# Designing a minibinder against a Chryseobacterium lipocalin-like protein

Target, a lipocalin-like protein from Chryseobacterium: MKKILLLAVAAGFVFSSCKKDDDDQNLIIGTWKVNKFSYKYGNGSSETEIPDECAAKSTIVFKEDGALISNDYYKTGGNCVSDNDMGTYSYNESGKTLAMNLEDNTINFKVLNLTNSELALQGENDDYDGDGTNDEYIVYLKR

Starting binder: SIRARLERIKKIKNYKKGLEELRKLRREIREGKVKPENSFGTYEKWLSYYEMFKRKIKEEEEQ

Backbone model:
């Protein structure tokens, strides 16, 4: 029954493996939640900010195709409100940099740590509070 | 809410004033006068508008 062999061969190799390579190459791909923010002010003082119960539901998604999705929750008037935003990202693994493009702006981070469960992003130093000295911000993400 | 405040600040046409309003918000959070919402989206919007105003100010100074 030679006709059966032709059908089996066509089914066997068409659906292999290409999809898997994308998942193995970039640990940043996937869904992350905020663990905490760390702020170091220019005067040497520091503080930690923790998500409230609404913000703790928020996620940021880095997709394989370079898309970035923020599924954001925040508290207004005692209620949790959702807001979604979309953009793109560029991750340079060897340089340990992450660029996020949202609302026609680029935000640059240094990737301080990236594991299967942890991602730490350091913002550029700047005088964010306007006191004449530069401040440092680190966001810690988890999954 | 911080989100509504950020959306109003984004629309400020005087870019130096816009940047100062973002800095003021950051100071108010630091001083405990405003409760942070601390979602990544809120942080991201604040930082994105901050970078926008910086870029716009630089462009005006170079023209």
């Amino acid at each position: 029954m030679k006709k059966i062999l032709l059908l089996a061969v066509a089914a066997g190799f068409v659906f292999s493996s290409c999809k898997k390579d994308d998942d193995d190459q970039n640990l940043i791909i996937g869904t992350w939640k905020v663990n905490k923010f760390s702020y170091k002010y220019g005067n040497g003082s520091s503080e930690t900010e923790i998500p409230d119960e609404c913000a703790a539901k928020s996620t940021i998604v880095f997709k394989e195709d370079g898309a970035l999705i923020s599924n954001d929750y925040y508290k207004t008037g005692g209620n949790c409100v959702s807001d979604n935003d979309m953009g793109t990202y560029s991750y340079n693994e060897s340089g340990k940099t992450l660029a996020m493009n949202l609302e026609d702006n680029t935000i640059n981070f240094k990737v301080l740590n990236l594991t299967n469960s942890e991602l730490a992003l350091q913002g550029e130093n700047d005088d964010y509070d306007g006191d004449g000295t530069n401040d440092e911000y680190i966001v810690y993400l988890k999954r | 809410s911080i989100r509504a405040r950020l959306e109003r600040i984004k629309k400020i046409k005087n870019y130096k004033k816009g940047l100062e309003e973002l800095r003021k918000l950051r100071r108010e959070i630091r001083e405990g006068k405003v409760k942070p919402e601390n979602s990544f989206g809120t942080y991201e919007k604040w930082l994105s508008y901050y970078e926008m105003f910086k870029r716009k100010i630089k462009e005006e100074e170079e023209q």

All structures here are computed, as is every verdict on whether a mutation helps or hurts binding; nothing was measured.

## Mutant 1

What happens if the starting binder changes serine 1 to arginine, leucine 47 to isoleucine and methionine 52 to leucine?

Prediction: The mutant comes out behind. In the binder's third helix, Leu47 lies against target Ile107, Phe109 and Tyr128, and isoleucine, which branches closer to the backbone, misses Phe109. Positions 1 and 52 give up only glancing contacts, while the salt bridge from binder Lys10 to target Glu103 also goes. The starting design stays.

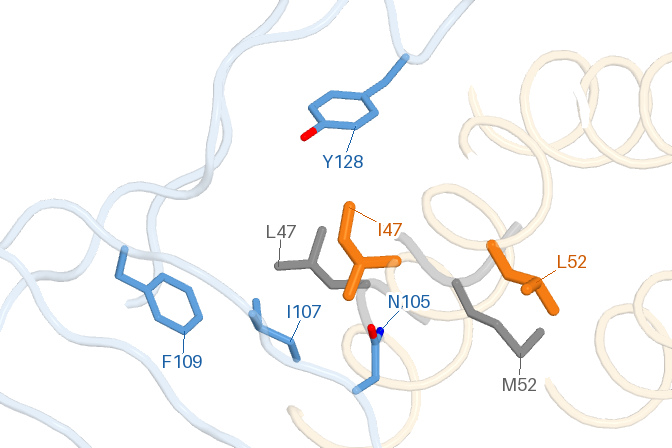
Leucine 47 to isoleucine and methionine 52 to leucine, with old side chains gray, new ones orange and target Asn105, Ile107, Phe109 and Tyr128 blue. Throughout, dashed lines are the polar contacts of just the one model drawn; a bond that most other predictions lack is treated as absent in the text.

## Mutant 2

How does the binder fare with arginine 26 to tyrosine, isoleucine 29 to tyrosine and threonine 42 to histidine?

Prediction: These mutations are predicted to destabilize the complex and are dropped. Arg26, in the second helix, sits among target Tyr39, Tyr128 and Tyr137 and pairs with target Glu49. Tyrosine shifts toward target Tyr41 and Asp135 and cannot form that salt bridge, a plausible cost. Binder positions 29 and 42 make little contact before or after.

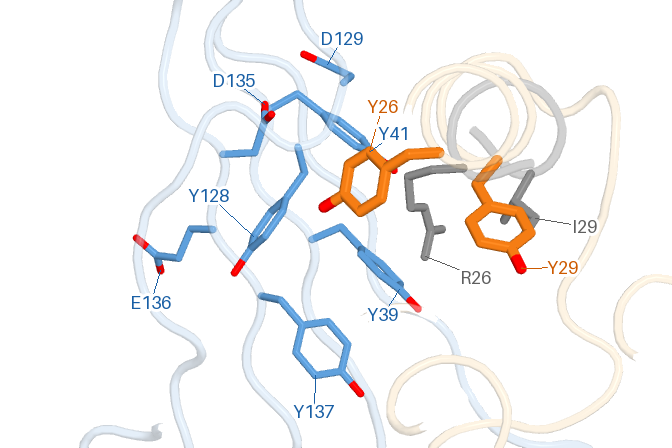
Arginine 26 to tyrosine and isoleucine 29 to tyrosine, with target Tyr39, Tyr41, Tyr128 and Tyr137.

## Mutant 3

What follows from glutamate 44 to isoleucine and tryptophan 46 to phenylalanine?

Prediction: A predicted gain makes this the best design so far. Binder Glu44 holds a negative charge against hydrophobic target Leu102 and Ile107, close to the like charge of target Asp85. Isoleucine keeps the packing without the repulsion, which may explain the gain. Binder Phe46 rests on target Tyr128 as tryptophan did, and binder Thr42 now hydrogen-bonds to target Asp72. Both mutations carry forward.

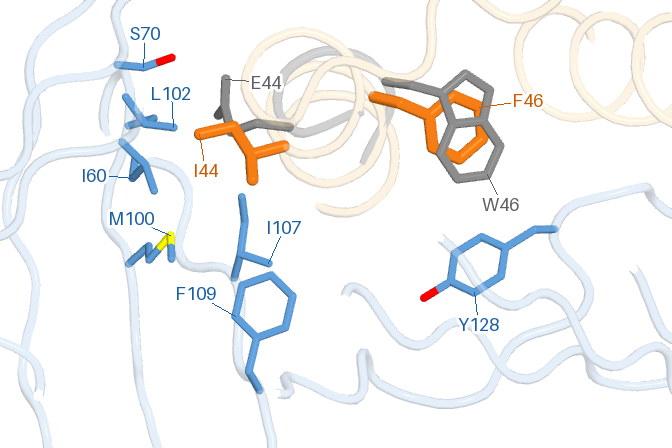
Glutamate 44 to isoleucine and tryptophan 46 to phenylalanine, with target Leu102, Ile107 and Tyr128.

## Mutant 4

What do phenylalanine 40 to alanine and threonine 42 to proline do near the start of the third helix?

Prediction: The pair is predicted to be deleterious and is not kept. Binder Phe40 fills a hydrophobic pocket lined by target Val34, Ile60, Met100, Leu121, Val139 and Leu141. Alanine leaves it vacant, though its backbone bonds to target Asp72. Proline, lacking both a hydroxyl and a backbone NH, loses Thr42's hydrogen bonds to that aspartate. Either change could be responsible.

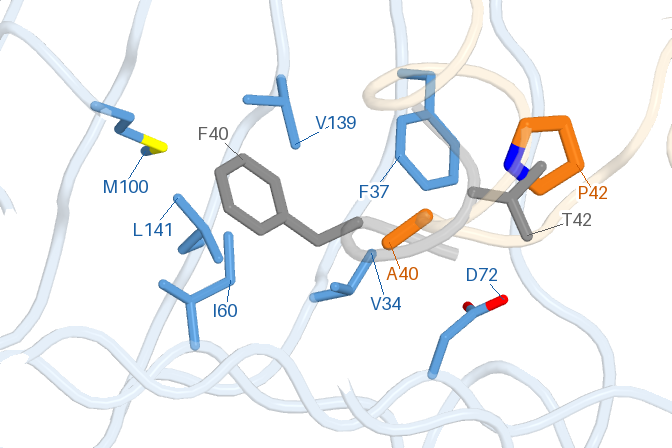
Phenylalanine 40 to alanine and threonine 42 to proline, with target Val34, Ile60, Asp72 and Val139.

## Mutant 5

What is the effect of glutamate 37 to methionine with leucine 47 to methionine?

Prediction: The effect is predicted to be neutral, so neither is adopted. Binder Met47 retains target Ile107 and Tyr128 and trades Phe109 for Tyr137, suggesting that a flexible hydrophobic chain can serve here without touching Phe109. Binder loop position 37 only grazes the target in either form.

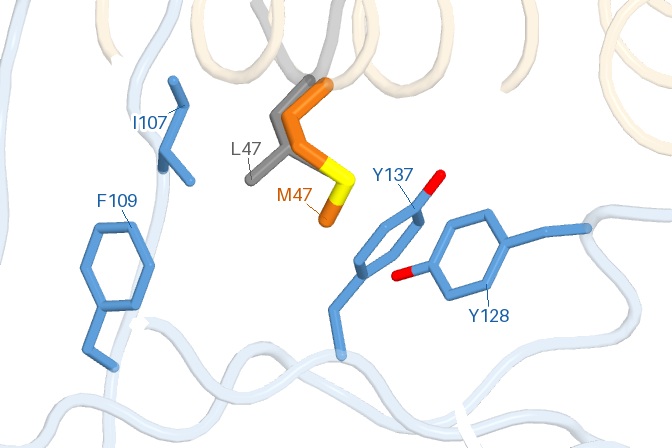
Leucine 47 to methionine, with target Ile107, Phe109, Tyr128 and Tyr137.

## Mutant 6

Where do isoleucine 44 to glycine and arginine 55 to leucine leave the binder?

Prediction: They leave it about level with the best design so far, which is retained. Glycine gives up most of the packing against target Leu102 and Ile107, and leucine loses the hydrogen bond to target Asn105. Neither contact looks essential, although a new salt bridge from binder Arg3 to target Asp85 may compensate. Perhaps shedding the charge at position 44 matters more than adding bulk.

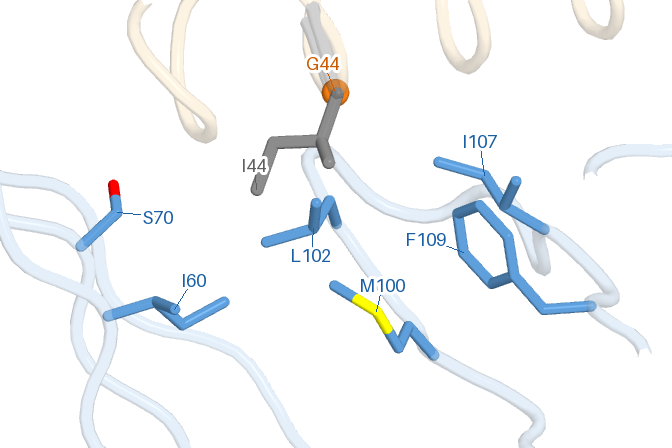
Isoleucine 44 to glycine, with target Leu102 and Ile107.

## Mutant 7

How do serine 1 to glycine and lysine 10 to aspartate affect the complex?

Prediction: There is no clear predicted change, and neither mutation is kept. Binder position 1 has no lasting contact either way. Aspartate in the first helix abolishes Lys10's salt bridge to target Glu103, so that pairing appears dispensable.

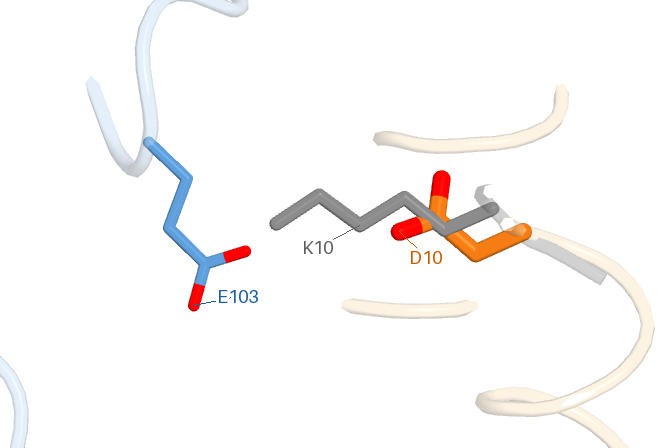
Lysine 10 to aspartate, with target Glu103.

## Mutant 8

What comes of leucine 47 to glutamate with methionine 52 to leucine?

Prediction: The result is a predicted loss, and both are discarded. Binder Glu47 hydrogen-bonds to target Tyr128, but it loses Phe109 and sets a charge against Ile107, probably a poor trade for shedding water. Binder position 52 still just brushes target Asn105, though Leu52 also appears in mutant 1 and may contribute.

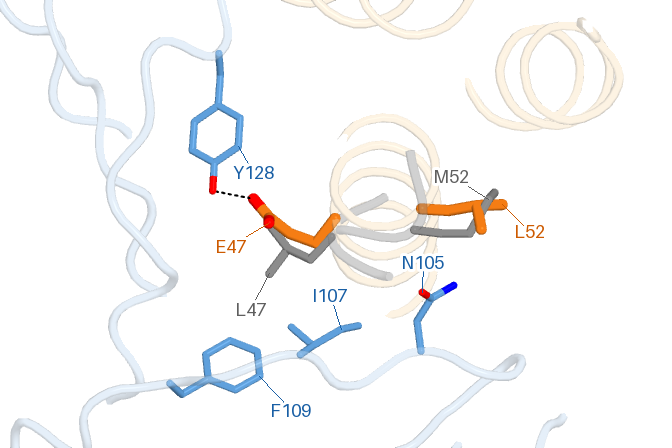
Leucine 47 to glutamate and methionine 52 to leucine, with target Asn105, Ile107, Phe109 and Tyr128.

## Mutant 9

What if arginine 3 to methionine, arginine 30 to valine and glycine 41 to phenylalanine are combined?

Prediction: This mutant falls behind in the prediction and is set aside. Binder Arg3 pairs with target Asp72 and Asp83, and binder Arg30 with target Asp129 and Asp131; the uncharged replacements lose these bridges. Binder Phe41 packs around target Ser58, Ser70 and Asp72 but lacks glycine's backbone bond to Asp72. The individual costs cannot be separated.

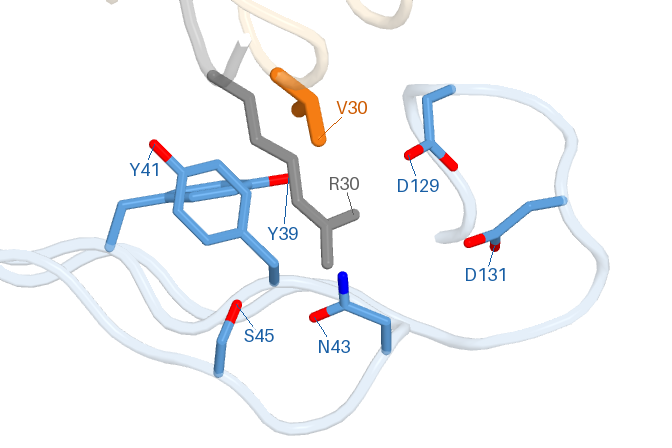
Arginine 30 to valine, with target Tyr41, Asp129 and Asp131.

## Mutant 10

How does the binder respond to serine 1 to tryptophan, glycine 41 to tyrosine and arginine 55 to glutamate?

Prediction: A large predicted loss rules this mutant out. Binder Tyr41 keeps the backbone bond to target Asp72, but its ring presses on that residue and neighboring binder Ser39 and Thr42 lose bonds to it, suggesting crowding. Binder Glu55 loses target Asn105 and adds negative charge facing an acidic target. Binder Trp1 finds no stable partner.

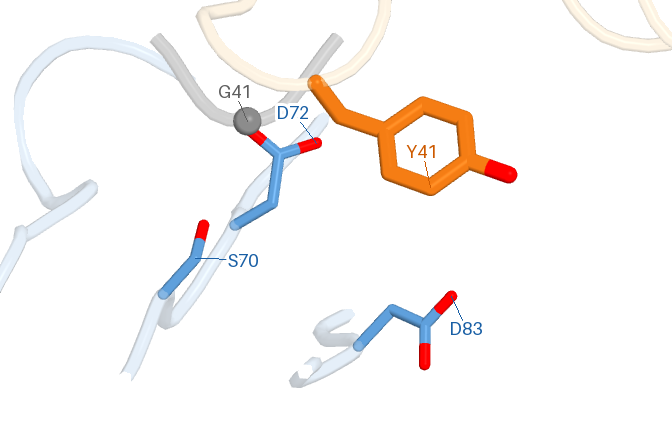
Glycine 41 to tyrosine, with target Ser70, Asp72 and Asp83.

## Mutant 11

What results from arginine 30 to histidine and phenylalanine 40 to methionine?

Prediction: The mutant comes out ahead and becomes the best design so far. Binder His30 stays against target Tyr41 but loses the bridges to Asp129 and Asp131. Binder Met40 still meets target Val34, Ile60 and Val139, but no longer Met100, Leu121 or Leu141. Its flexible chain may fit more comfortably, but the contacts themselves do not explain the gain.

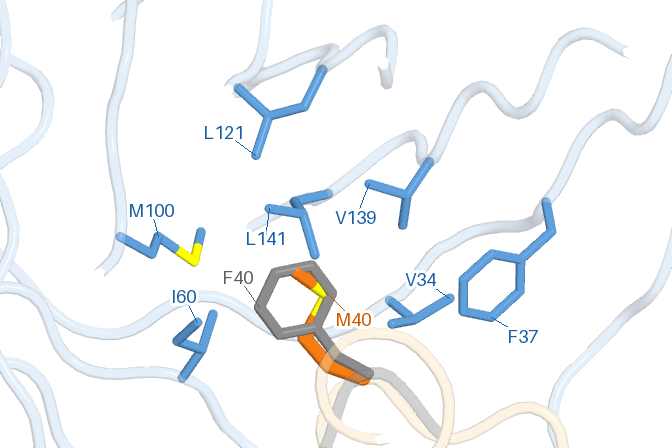
Phenylalanine 40 to methionine, with target Val34, Ile60, Met100 and Val139.

## Mutant 12

What about arginine 23 to asparagine, histidine 30 to arginine and proline 36 to arginine?

Prediction: Together they are predicted to be beneficial, and all carry forward in the new best design so far. Binder Asn23 hydrogen-bonds to the backbone of target Asp127 and Tyr128, where arginine bonded only to Asp127. Binder Arg30 recovers its bridges to target Asp129 and Asp131. In the binder's loop, Arg36 replaces a proline that made no lasting contact, pairing with target Glu47 and lying against Glu49. Any of these could help on such an acidic surface.

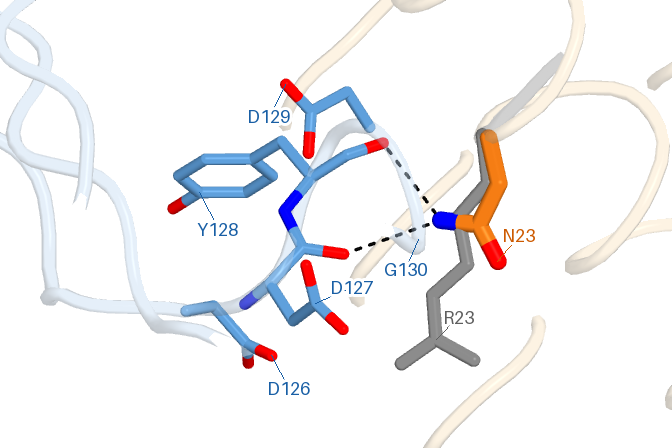
Arginine 23 to asparagine, with target Asp127, Tyr128, Asp129 and Gly130.

## Mutant 13

How do arginine 30 to lysine and isoleucine 44 to glutamate play out?

Prediction: They are predicted to destabilize the complex severely, and neither stays. Binder Lys30 preserves arginine's packing and salt bridges, so suspicion falls on Glu44. Despite a hydrogen bond to target Ser70, it puts a charge against hydrophobic Met100 and Leu102. That reading agrees with mutant 3, though the mutation is not tested alone.

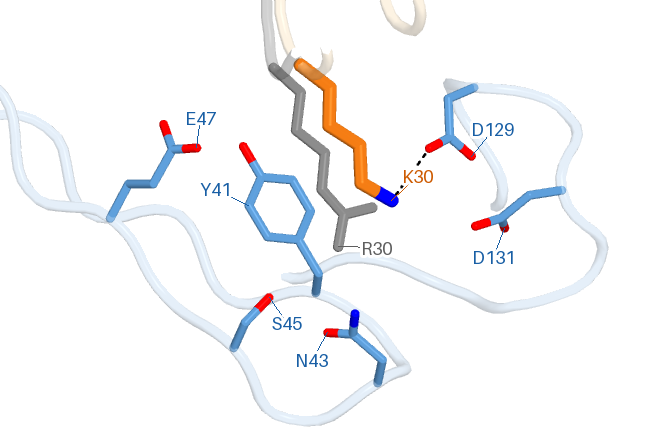
Arginine 30 to lysine, with target Tyr41, Asp129 and Asp131.

## Mutant 14

What happens with methionine 40 to alanine and glutamate 51 to lysine?

Prediction: The mutant comes out far behind and is dropped. Binder Ala40 reaches target Ile60 but loses Val34 and Val139. Binder Lys51 looks helpful, replacing repulsion from target Glu124 and Asp126 with a salt bridge to Glu124 and a hydrogen bond to the Thr106 backbone. The underfilled pocket is the more evident cost, echoing mutant 4.

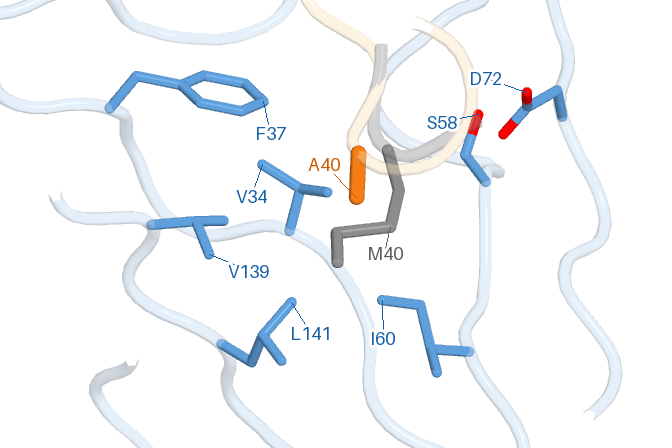
Methionine 40 to alanine, with target Val34, Ile60 and Val139.

## Mutant 15

What do arginine 3 to methionine, glycine 41 to alanine and glutamate 51 to lysine do together?

Prediction: They bring a large predicted loss and are not retained. Binder Met3 keeps target Tyr74 but forfeits the bridges to Asp72 and Asp83. Binder Ala41 keeps its backbone bond while pressing a methyl group against target Asp72, possibly crowding it. Binder Lys51 again pairs with target Glu124, but since both mutants carrying it fall far behind, it cannot be assumed harmless.

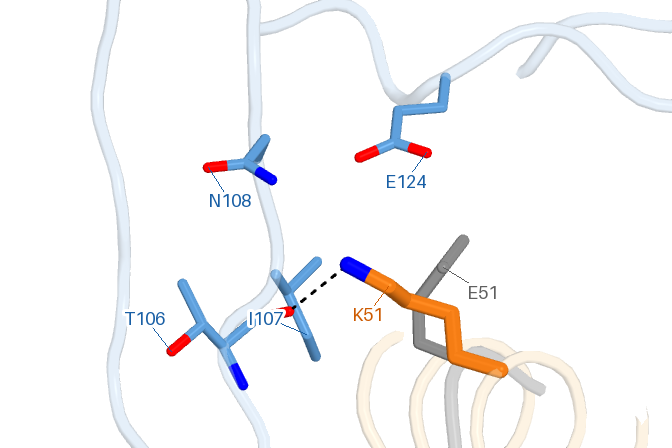
Glutamate 51 to lysine, with target Thr106 and Glu124.

## Mutant 16

How does the third helix take tyrosine 43 to phenylalanine and lysine 45 to leucine?

Prediction: The outcome is a predicted loss, leaving the best design so far unchanged. Binder Phe43 keeps target Phe37 and Tyr137 but loses Val139. Binder Lys45 bridges target Asp85 and Glu103, whereas leucine merely rests on Asp85, probably a poor match for a carboxylate.

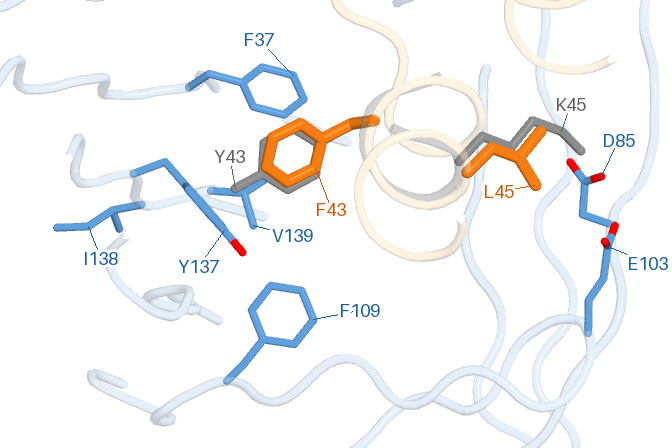
Tyrosine 43 to phenylalanine and lysine 45 to leucine, with target Phe37, Asp85, Glu103 and Tyr137.

## Mutant 17

What if asparagine 23 to aspartate accompanies tyrosine 43 to phenylalanine?

Prediction: This pair is predicted to be deleterious and is discarded. Aspartate cannot donate asparagine's hydrogen bonds to the backbone of target Asp127 and Tyr128, and it brings negative charge to an acidic loop. Binder Phe43 keeps tyrosine's packing this time and adds target Ile138, so the contacts point more toward position 23.

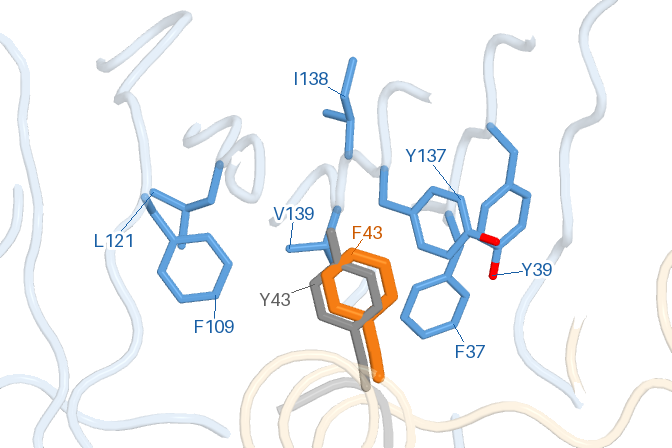
Tyrosine 43 to phenylalanine, with target Phe37, Tyr137, Ile138 and Val139.

## Mutant 18

What is the outcome of arginine 27 to threonine and lysine 45 to isoleucine?

Prediction: The mutant lands far behind in the prediction and is not adopted. Binder Thr27 preserves the hydrogen bond to the target Asp129 backbone. Binder Ile45, like leucine before it, touches target Asp85 but loses the bridges to Asp85 and Glu103. Both mutations remove positive charge facing an acidic target, which may account for the size of the loss.

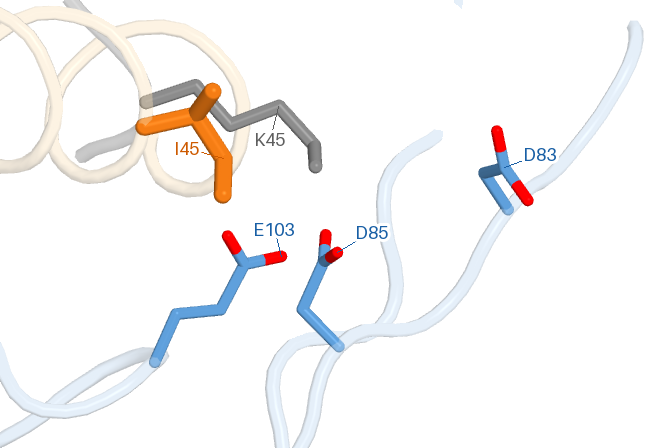
Lysine 45 to isoleucine, with target Asp83, Asp85 and Glu103.

## Mutant 19

Where do isoleucine 44 to asparagine and leucine 47 to phenylalanine lead?

Prediction: They lead to a predicted loss, and neither is kept. Binder Asn44 places a polar amide against target Leu102 and Ile107. Binder Phe47 trades target Phe109 for Tyr137, as methionine did without penalty, but here binder Arg26 loses its hold on Tyr137. Polarity at 44 or the rigid ring at 47 could be responsible.

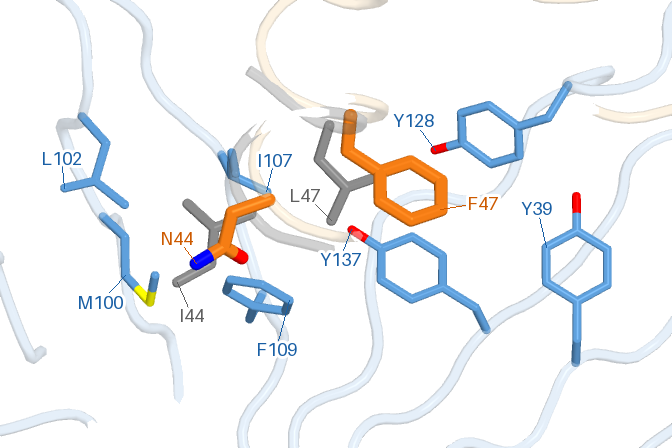
Leucine 47 to phenylalanine and isoleucine 44 to asparagine, with target Leu102, Ile107, Phe109 and Tyr137.

## The final design

Mutant 12 is the best overall, far ahead of the start in the prediction and with a confidently modelled interface. Its net mutations are arginine 23 to asparagine, proline 36 to arginine, phenylalanine 40 to methionine, glutamate 44 to isoleucine and tryptophan 46 to phenylalanine.

Final binder: SIRARLERIKKIKNYKKGLEELNKLRREIREGKVKRENSMGTYIKFLSYYEMFKRKIKEEEEQ

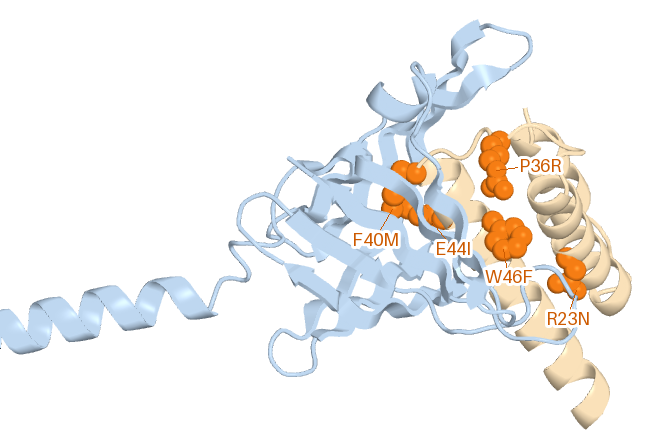
The final complex, with the target pale blue, the binder pale orange and side chains that differ from the start as orange spheres.

## What this target wants

The predictions favor a hydrophobic center on the binder's third helix, surrounded by positive and hydrogen-bonding side chains. Because mutations come in groups, each preference is an inference.

In the center, they favor a sizable hydrophobic residue at binder position 40, with methionine in the best design, against target Val34, Ile60 and Val139. Position 47 suits leucine or methionine beside target Ile107 and Tyr128, and position 44 suits a nonpolar residue near target Leu102. Glycine at 41 leaves room for target Asp72, while binder Tyr43, Phe46 and Tyr50 meet the target's aromatic rings.

Around the edge, they favor binder Arg3 by target Asp72 and Asp83, Lys45 by Asp85 and Glu103, and Arg36 by Glu47. The binder's second helix holds the target's Asp127 to Asp131 loop through Asn23, Arg26, Arg27 and Arg30, although histidine at 30 also appears in a predicted gain. Binder Lys10 and the hydrogen bond from Arg55 seem expendable.

The predictions disfavor alanine at binder position 40, added bulk at 41, polar or acidic residues at 44, acidic ones at 23 and 47, and hydrophobic replacements at 3 and 45. They also give no support to lysine at 51, despite its new salt bridge: added contacts alone do not ensure a predicted gain.